Client: What is the target, and where does the antibody sit on it?

Consultant: It is a MobA-like NTP transferase domain-containing protein from Coprothermobacter, possibly just one domain. The site is a mostly helical surface where glutamates lie beside hydrophobic side chains. All structures and binding outcomes here are computed, not measured.

Client: This is the target sequence: MASSTAVVILCGGVSRRLGVSKALLQVKGKPLFKVVEENLSPLGLPVYLVSKVPFESGEIPLILDIFEADTPLAGVLTALSTLQYQNYLFTAVDMPVLPKEAVVPLLEYHCEHESSVFYSINGFLQPFPSLVQSSVVNHILTCYQHRFYKLTEVFSSIPHVLLPFMGDPNVFLNVNTWKDWEGFNSSAPNYCPMHEHFA

The starting Fv, numbered sequentially along each chain, is: VH: QVQLVQSGAEVKKPGSSVKVSCKSSGGTITGGRVSWVRQAPGQGLDWMGGINPVKQTPAYAQKFQGRVTISADIFSNTAYMELNSLTSEDTAVYFCARRLDDPTYPGMGVWGQGTTVTVSS VL: QSALTQPPAVSGTPGQRVTISCSGSDSIIEALYINWYQQFPGTAPKLLIYSDNQRPSVVPDRFSGSKSGTSASLAISGLQSEDEAEYYCAAFDYRLRANVFGGGTQLTVL

Here is the predicted structure of the unmutated complex.
Amino acid sequence: MASSTAVVILCGGVSRRLGVSKALLQVKGKPLFKVVEENLSPLGLPVYLVSKVPFESGEIPLILDIFEADTPLAGVLTALSTLQYQNYLFTAVDMPVLPKEAVVPLLEYHCEHESSVFYSINGFLQPFPSLVQSSVVNHILTCYQHRFYKLTEVFSSIPHVLLPFMGDPNVFLNVNTWKDWEGFNSSAPNYCPMHEHFA
Amino acid sequence: QVQLVQSGAEVKKPGSSVKVSCKSSGGTITGGRVSWVRQAPGQGLDWMGGINPVKQTPAYAQKFQGRVTISADIFSNTAYMELNSLTSEDTAVYFCARRLDDPTYPGMGVWGQGTTVTVSS
Amino acid sequence: QSALTQPPAVSGTPGQRVTISCSGSDSIIEALYINWYQQFPGTAPKLLIYSDNQRPSVVPDRFSGSKSGTSASLAISGLQSEDEAEYYCAAFDYRLRANVFGGGTQLTVL
């Protein structure tokens, strides 16, 4: 019997640098959220957006973040609190080059160990992409209520297994600035500049 | 290095059951999911199911659902596969397999030697 | 029916390069990693290639794997007589929590 899993793309709120949600940045004529959704939709899992602000998301369900703090942990907790899946594959909207192949090992390793799964790179836990079991929601809520927001520390404190990432860490690159985003949009397909090749 | 050692060959009559054991040596059975794969004479590999020995959660291939029971005993370091209502079509070599302990190596890197089950009247 | 299709047989001569194909019928195969197993008569399978194109250190570098879309390939360069075996592609389908094997390909070295 297969367990239920949903993909959750964390969109955050309005970017101070950009004045709009990062999810709406144009990458090759598409909003960033659509680029990320299209990379992962071939997984055949339900896909949700979690955002602090509303925006037009077409047919992709958008869940408004119900927790006030400006932290990705709020978006994680919103998904865990409002959706009815056993497991959640979390990613950030600002990973436009994350391919489906980079997340399949999390799903496989979860099936092996029936646990939350995080990649490690050079011994460091990567908060995204990640697979998080719904069973940890009360622990995450407690961390949030005590203002303990650092994802690497929160995720390290729940039951989990680490999976060393053996692929090209450049698949985790973020779009970091308006200038880099414009260079990316005009010259390279879904490739982000090489500002951070590990999380 | 972990090894999987299976029980010996069996000859069974149609309608009976067989239970094959798979004992881990050189390491614990708890390092990952234990799978069962069968191979009829001259045929390919056919995944039957598997179990997480720690969580005791089996999964079964659809064609075997209802006829196969897969179990594991972590104290004896042994997994089991029981197949019921045998027919001559169940004559095959039955393998247990699992991943290597190193998490960077997916796939079934460790295999038992196989157990021949012959079903004849 | 297997979601992974292999030719039933392939042949080559020593020193030749041969390939064995593995085609997925379900679009999910594009997302999944393909593993390859080598099996000699009367023995258990051996993991030859994992994650499409990764080779365990004990496997000679003349074995290589690749994947594009739902199609995967095992290549053997510098073919040797001891390479005569059956070869299986496989994937783990996380939706079903199940392993899927291809039908197998018998390699004959002439």

What holds them together?

Consultant: Heavy N52, K55, T57 and R99 gather around target E112 and E114, while heavy P103 and T104 cover target Y109, P164 and M166. Light Y33 lies on target E101, V104 and P105. In CDR-L3, light F92, Y94 and R97 reach target residues including L43, L45, L107 and C111.

Client: Does binding get worse or better with the heavy Y105S mutant?

Consultant: Much worse, most likely. This CDR-H3 tyrosine has no lasting target contact, so contacts don't explain why serine leaves no reliable pose. The ring may support the loop's shape.

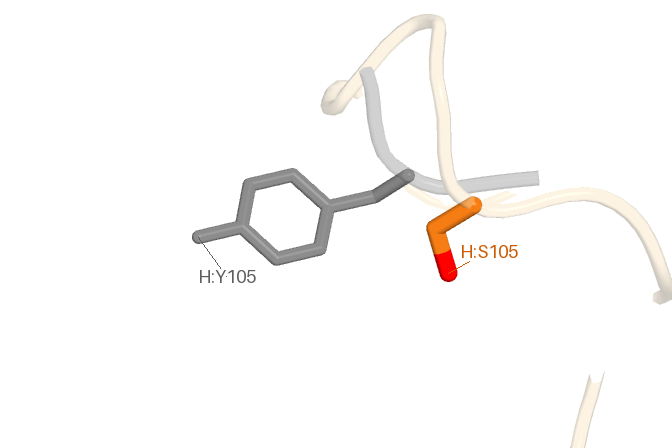
Heavy Y105S has no target residue near enough to draw; close-ups show old side chains in gray, new ones in orange and target residues in blue. In every panel, a dashed line is a polar contact in that particular model; the description keeps to bonds found in a majority of the models.

Client: Is heavy P58T worth pursuing for binding?

Consultant: Yes, it is predicted to bind better and becomes the best design so far. Neither side chain at this CDR-H2 position holds the target. Elsewhere, heavy N52 gains a hydrogen bond to target E114, and light R97 trades its salt bridge with E114 for a hydrogen bond to target H110. Removing proline's backbone constraint may let the loop settle differently.

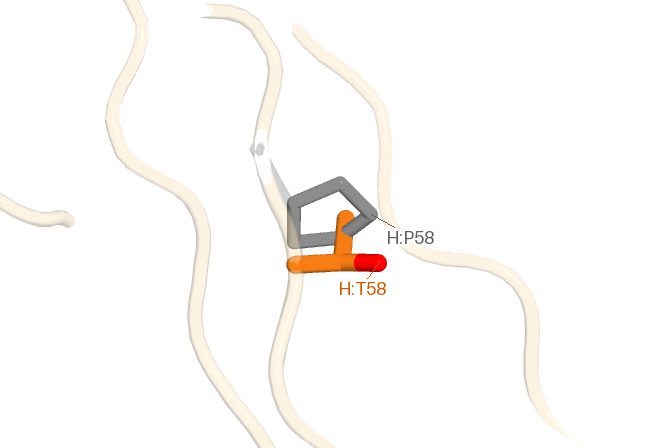
Heavy P58T is shown, with no target residue in drawing range.

Client: With that carried forward, does heavy Y105S retain, exceed or fall short of the best design so far?

Consultant: Its predicted binding falls far short. The pose again becomes uncertain, which fits a structural job for the tyrosine that heavy T58 cannot replace.

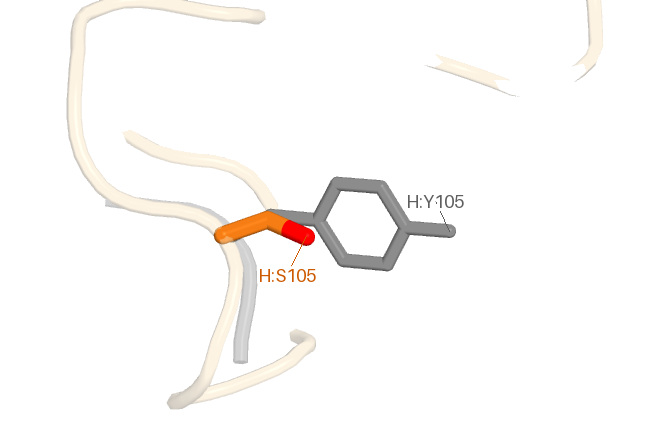
Heavy Y105S is shown again, without nearby target residues.

Client: If light F92Y were built, would it beat the best design so far?

Consultant: Probably not; it would fall far short. The phenylalanine rests against target E108 and C111, and tyrosine yields no dependable pose. The added hydroxyl may lack room or a polar partner.

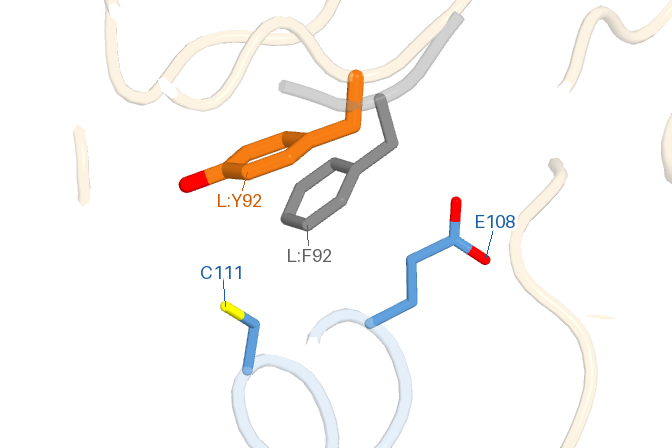
Light F92Y is overlaid on the earlier pose, beside target E108 and C111.

Client: Does light D52L make binding worse or better?

Consultant: Much worse, most likely. This CDR-L2 aspartate makes no consistent target contact, yet the leucine mutant cannot be placed with confidence. The contacts offer no explanation.

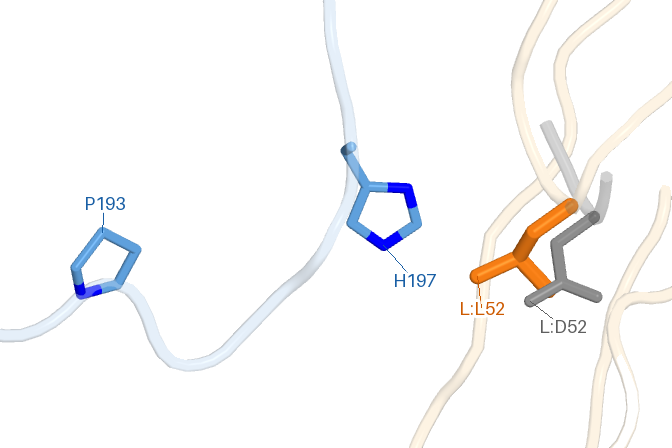
Light D52L is drawn with target P193 and H197.

Client: Is light Y94W worth pursuing?

Consultant: No, it is expected to bind far worse. The tyrosine hydrogen-bonds to the backbone of target L43 and nestles against L45, V104 and L107. Tryptophan gives no trustworthy pose, perhaps because it is bulkier and places its hydrogen-bond donor differently.

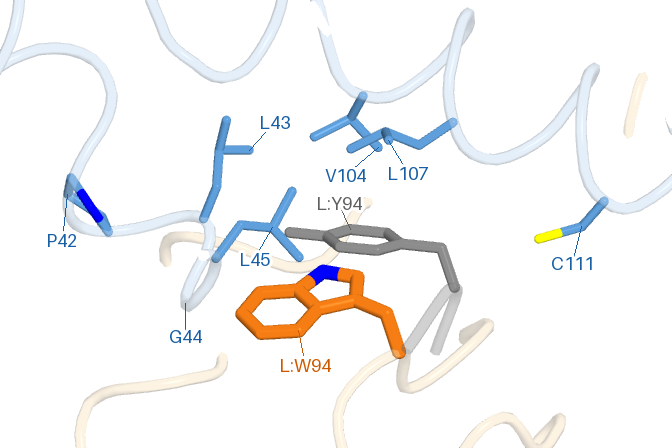
Light Y94W is overlaid on the earlier pose, among target residues including L43, L45, V104 and L107.

Client: Does heavy N52M retain, exceed or fall short of the best design so far?

Consultant: It falls far short in the prediction. The asparagine lies against target E114 and hydrogen-bonds to it, whereas the mutant has no settled pose. Methionine cannot donate that bond, which plausibly matters beside a carboxylate.

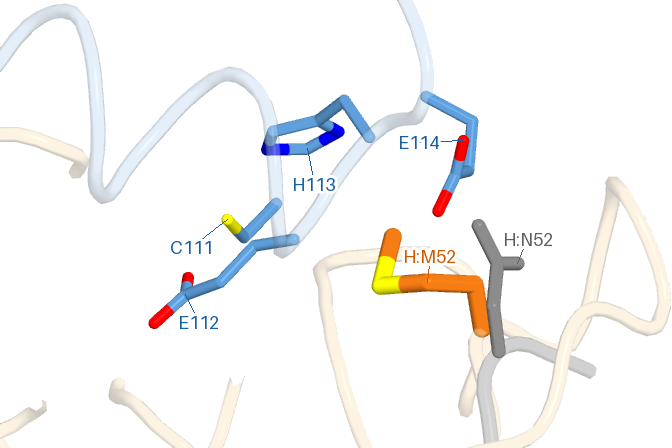
Heavy N52M is drawn with target C111, E112, H113 and E114.

Client: Would light Y94D beat the best design so far?

Consultant: Probably not; it would fall far short, with no reliable pose. Aspartate is short and charged, so it seems ill suited to cover the leucines and valine that tyrosine touches, or to reach the backbone of target L43.

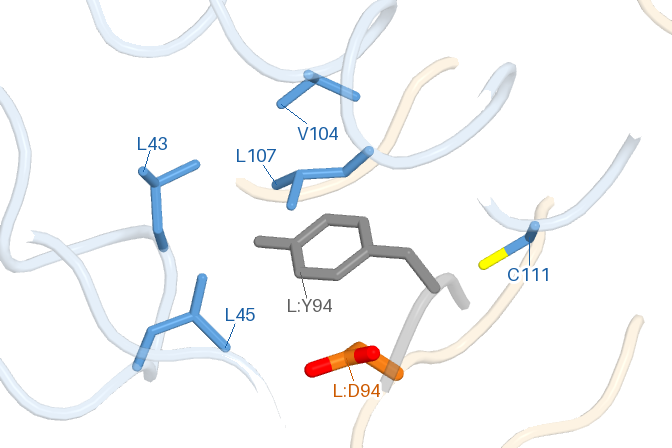
Light Y94D is overlaid on the earlier pose, near target L43, L45, V104, L107 and C111.

Client: Is binding worse or better with light Y33S?

Consultant: Better, most likely, and this is now the best design so far. The tyrosine covers target E101, V104 and P105 and bonds to the E101 backbone; serine only grazes V104 and E108. Light E30 and A31 stop packing against target K100, while E30 meets P42 and bonds to K100 through its own backbone. The smaller side chain may let CDR-L1 seat better, although light D52 now sits near the like-charged target E101.

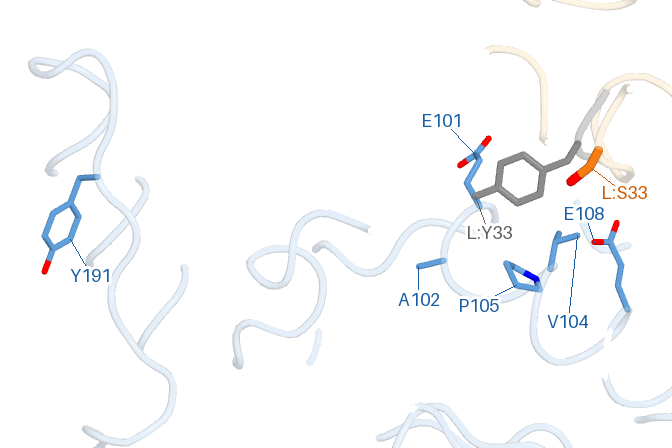
Light Y33S is drawn with target residues including E101, V104, P105 and E108.

Client: Keeping that substitution, is heavy P103S worth pursuing?

Consultant: No, it is predicted to bind worse. Proline packs against target Y109 and P164, while serine holds neither, and heavy T104 loses target M166. Heavy R99 gains a salt bridge to target E112, and heavy P106 and light S33 engage target E108, but these apparently don't compensate.

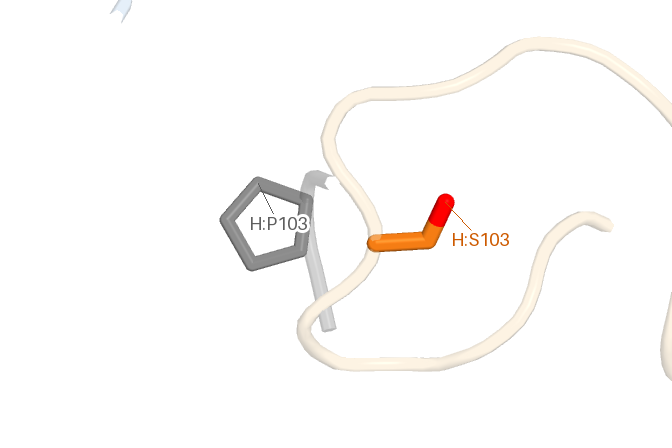
Heavy P103S is shown with the old binder overlaid on the new pose and no target residue in range.

Client: Does heavy P103G retain, exceed or fall short of the best design so far?

Consultant: Its modelled binding falls short. Glycine also lets go of target Y109 and P164, and heavy T104 again loses M166, though light S33 bonds to E108. Proline probably supplies both a nonpolar surface and loop stiffness that serine and glycine lack.

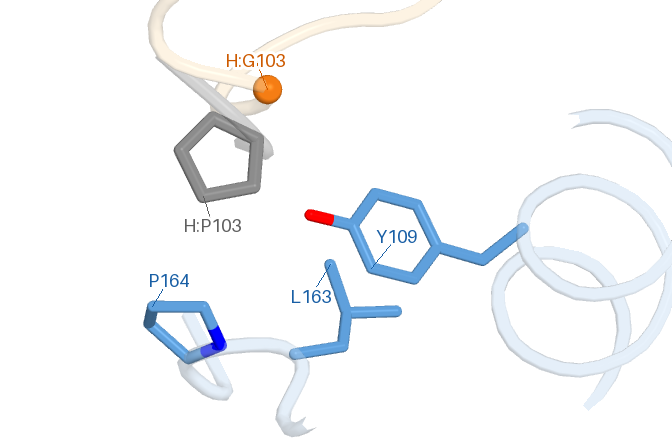
Heavy P103G is drawn with target Y109, L163 and P164.

Client: Would heavy G32A beat the best design so far?

Consultant: Probably not; they'd be about even, so glycine stays. Either residue at this CDR-H1 position merely brushes target E112. Heavy R99 gains a salt bridge to E112, with no clear predicted benefit.

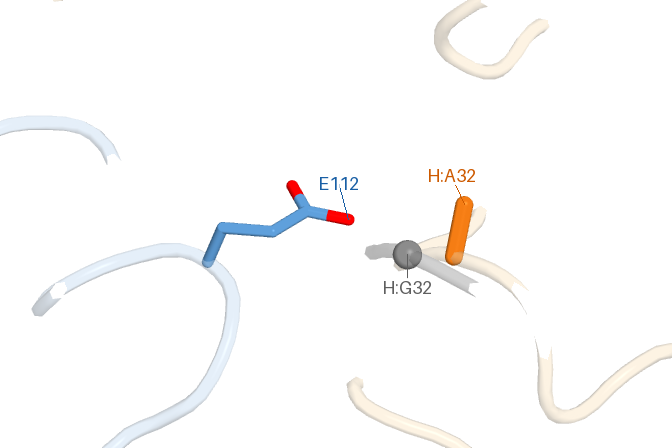
Heavy G32A is drawn beside target E112.

Client: Does heavy V54K make binding worse or better?

Consultant: Most likely neither, and valine stays. Lysine might seem suited to an acidic site, but neither side chain at this CDR-H2 position keeps contact with the target.

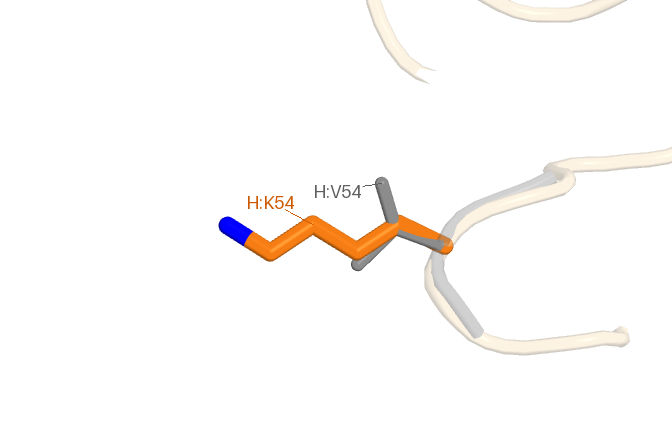
Heavy V54K is shown, with no target residue close enough to draw.

Client: Is light Y94L worth pursuing?

Consultant: No, predicted binding is far worse, and the pose is uncertain. Leucine is hydrophobic but shorter, and its side chain cannot hydrogen-bond to target L43. Together with tryptophan and aspartate, it suggests that this spot needs tyrosine's particular shape and hydroxyl.

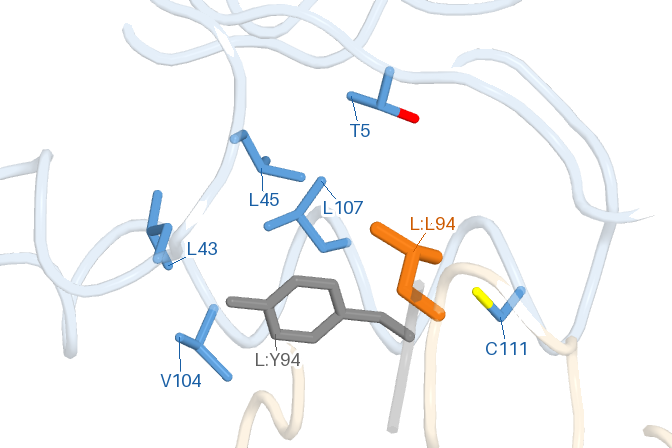
Light Y94L is drawn with target residues including L43, L45, V104 and L107.

Client: Does light R97Y retain, exceed or fall short of the best design so far?

Consultant: It is predicted to exceed it, and takes its place. Going in, the arginine touches target C111 and E114 and has its salt bridge to E114 back. Tyrosine keeps that packing, adds target A2 and hydrogen-bonds to S3 and H110. Heavy R33 takes over the salt bridge, heavy T58 pairs backbone to backbone with target M1, and light S33 bonds to target E108. The ring seems to engage the target's N-terminus while E114 still gets a positive partner.

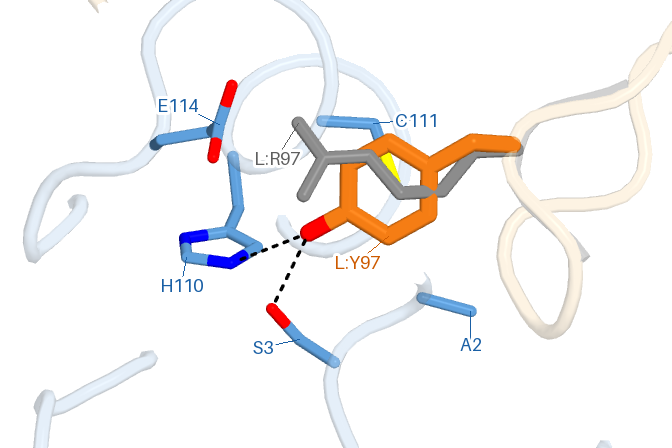
Light R97Y is drawn with target A2, S3, H110, C111 and E114.

Client: On that background, would heavy P103S beat the best design so far?

Consultant: Probably not; it would fall short. Serine again gives up target Y109 and P164, and heavy R99 loses Y109 too. Heavy T104 shifts from target M166 to L163. Gains at target E108 and E112, and relief of the repulsion at E101, seem not to replace proline's packing.

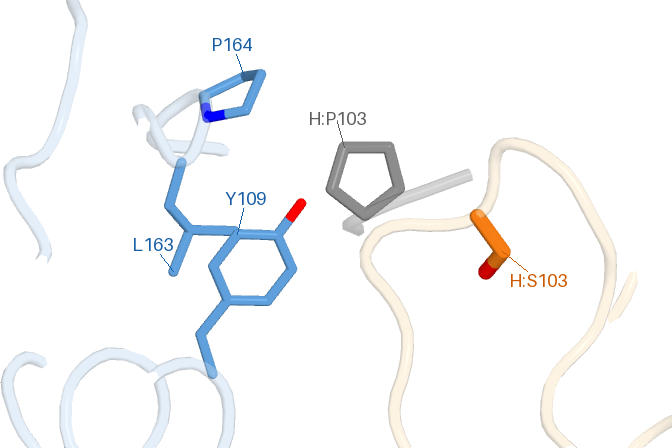
Heavy P103S is drawn with target Y109, L163 and P164.

Client: Is binding worse or better with heavy L100R?

Consultant: Most likely neither, so leucine stays. Neither residue at this CDR-H3 position engages the target steadily, so the added charge finds no partner there.

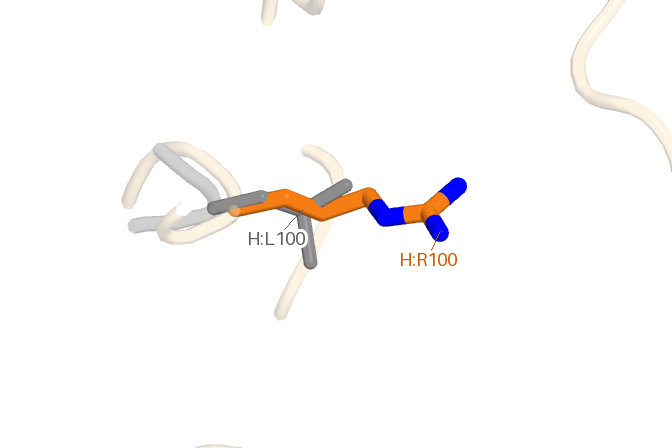
Heavy L100R is shown, without nearby target residues.

Client: Which design is best overall?

Consultant: The one with heavy P58T and light Y33S/R97Y. It has a confidently modelled interface and is predicted to bind far better than the start.

Its sequence is: VH: QVQLVQSGAEVKKPGSSVKVSCKSSGGTITGGRVSWVRQAPGQGLDWMGGINPVKQTTAYAQKFQGRVTISADIFSNTAYMELNSLTSEDTAVYFCARRLDDPTYPGMGVWGQGTTVTVSS VL: QSALTQPPAVSGTPGQRVTISCSGSDSIIEALSINWYQQFPGTAPKLLIYSDNQRPSVVPDRFSGSKSGTSASLAISGLQSEDEAEYYCAAFDYRLYANVFGGGTQLTVL

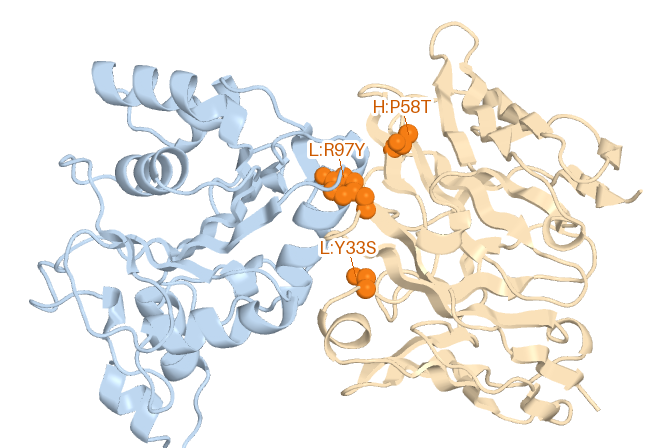
The final complex shows the target in pale blue, the binder in pale orange and the changed side chains as orange spheres.

Client: What does this target want from a binder?

Consultant: The predictions favor tyrosine at light 94, covering target L45, V104 and L107 while bonding to the L43 backbone. They favor phenylalanine at light 92 against target C111, and tyrosine at light 97 reaching the N-terminus and H110. Target E114 suits polar and positive partners, here heavy N52, T57 and R33, while target Y109 and P164 suit proline at heavy 103. Serine at light 33 and threonine at heavy 58 also help, probably in part by letting their loops adjust.

They argue against replacing light Y94 with something larger, charged or purely hydrophobic, adding a hydroxyl to light F92, putting methionine at heavy 52, or shrinking heavy P103. Heavy Y105 and light D52 are best kept despite their lack of favorable target contacts, and positive charge at heavy 54 or 100, out of the target's reach, brings no predicted gain.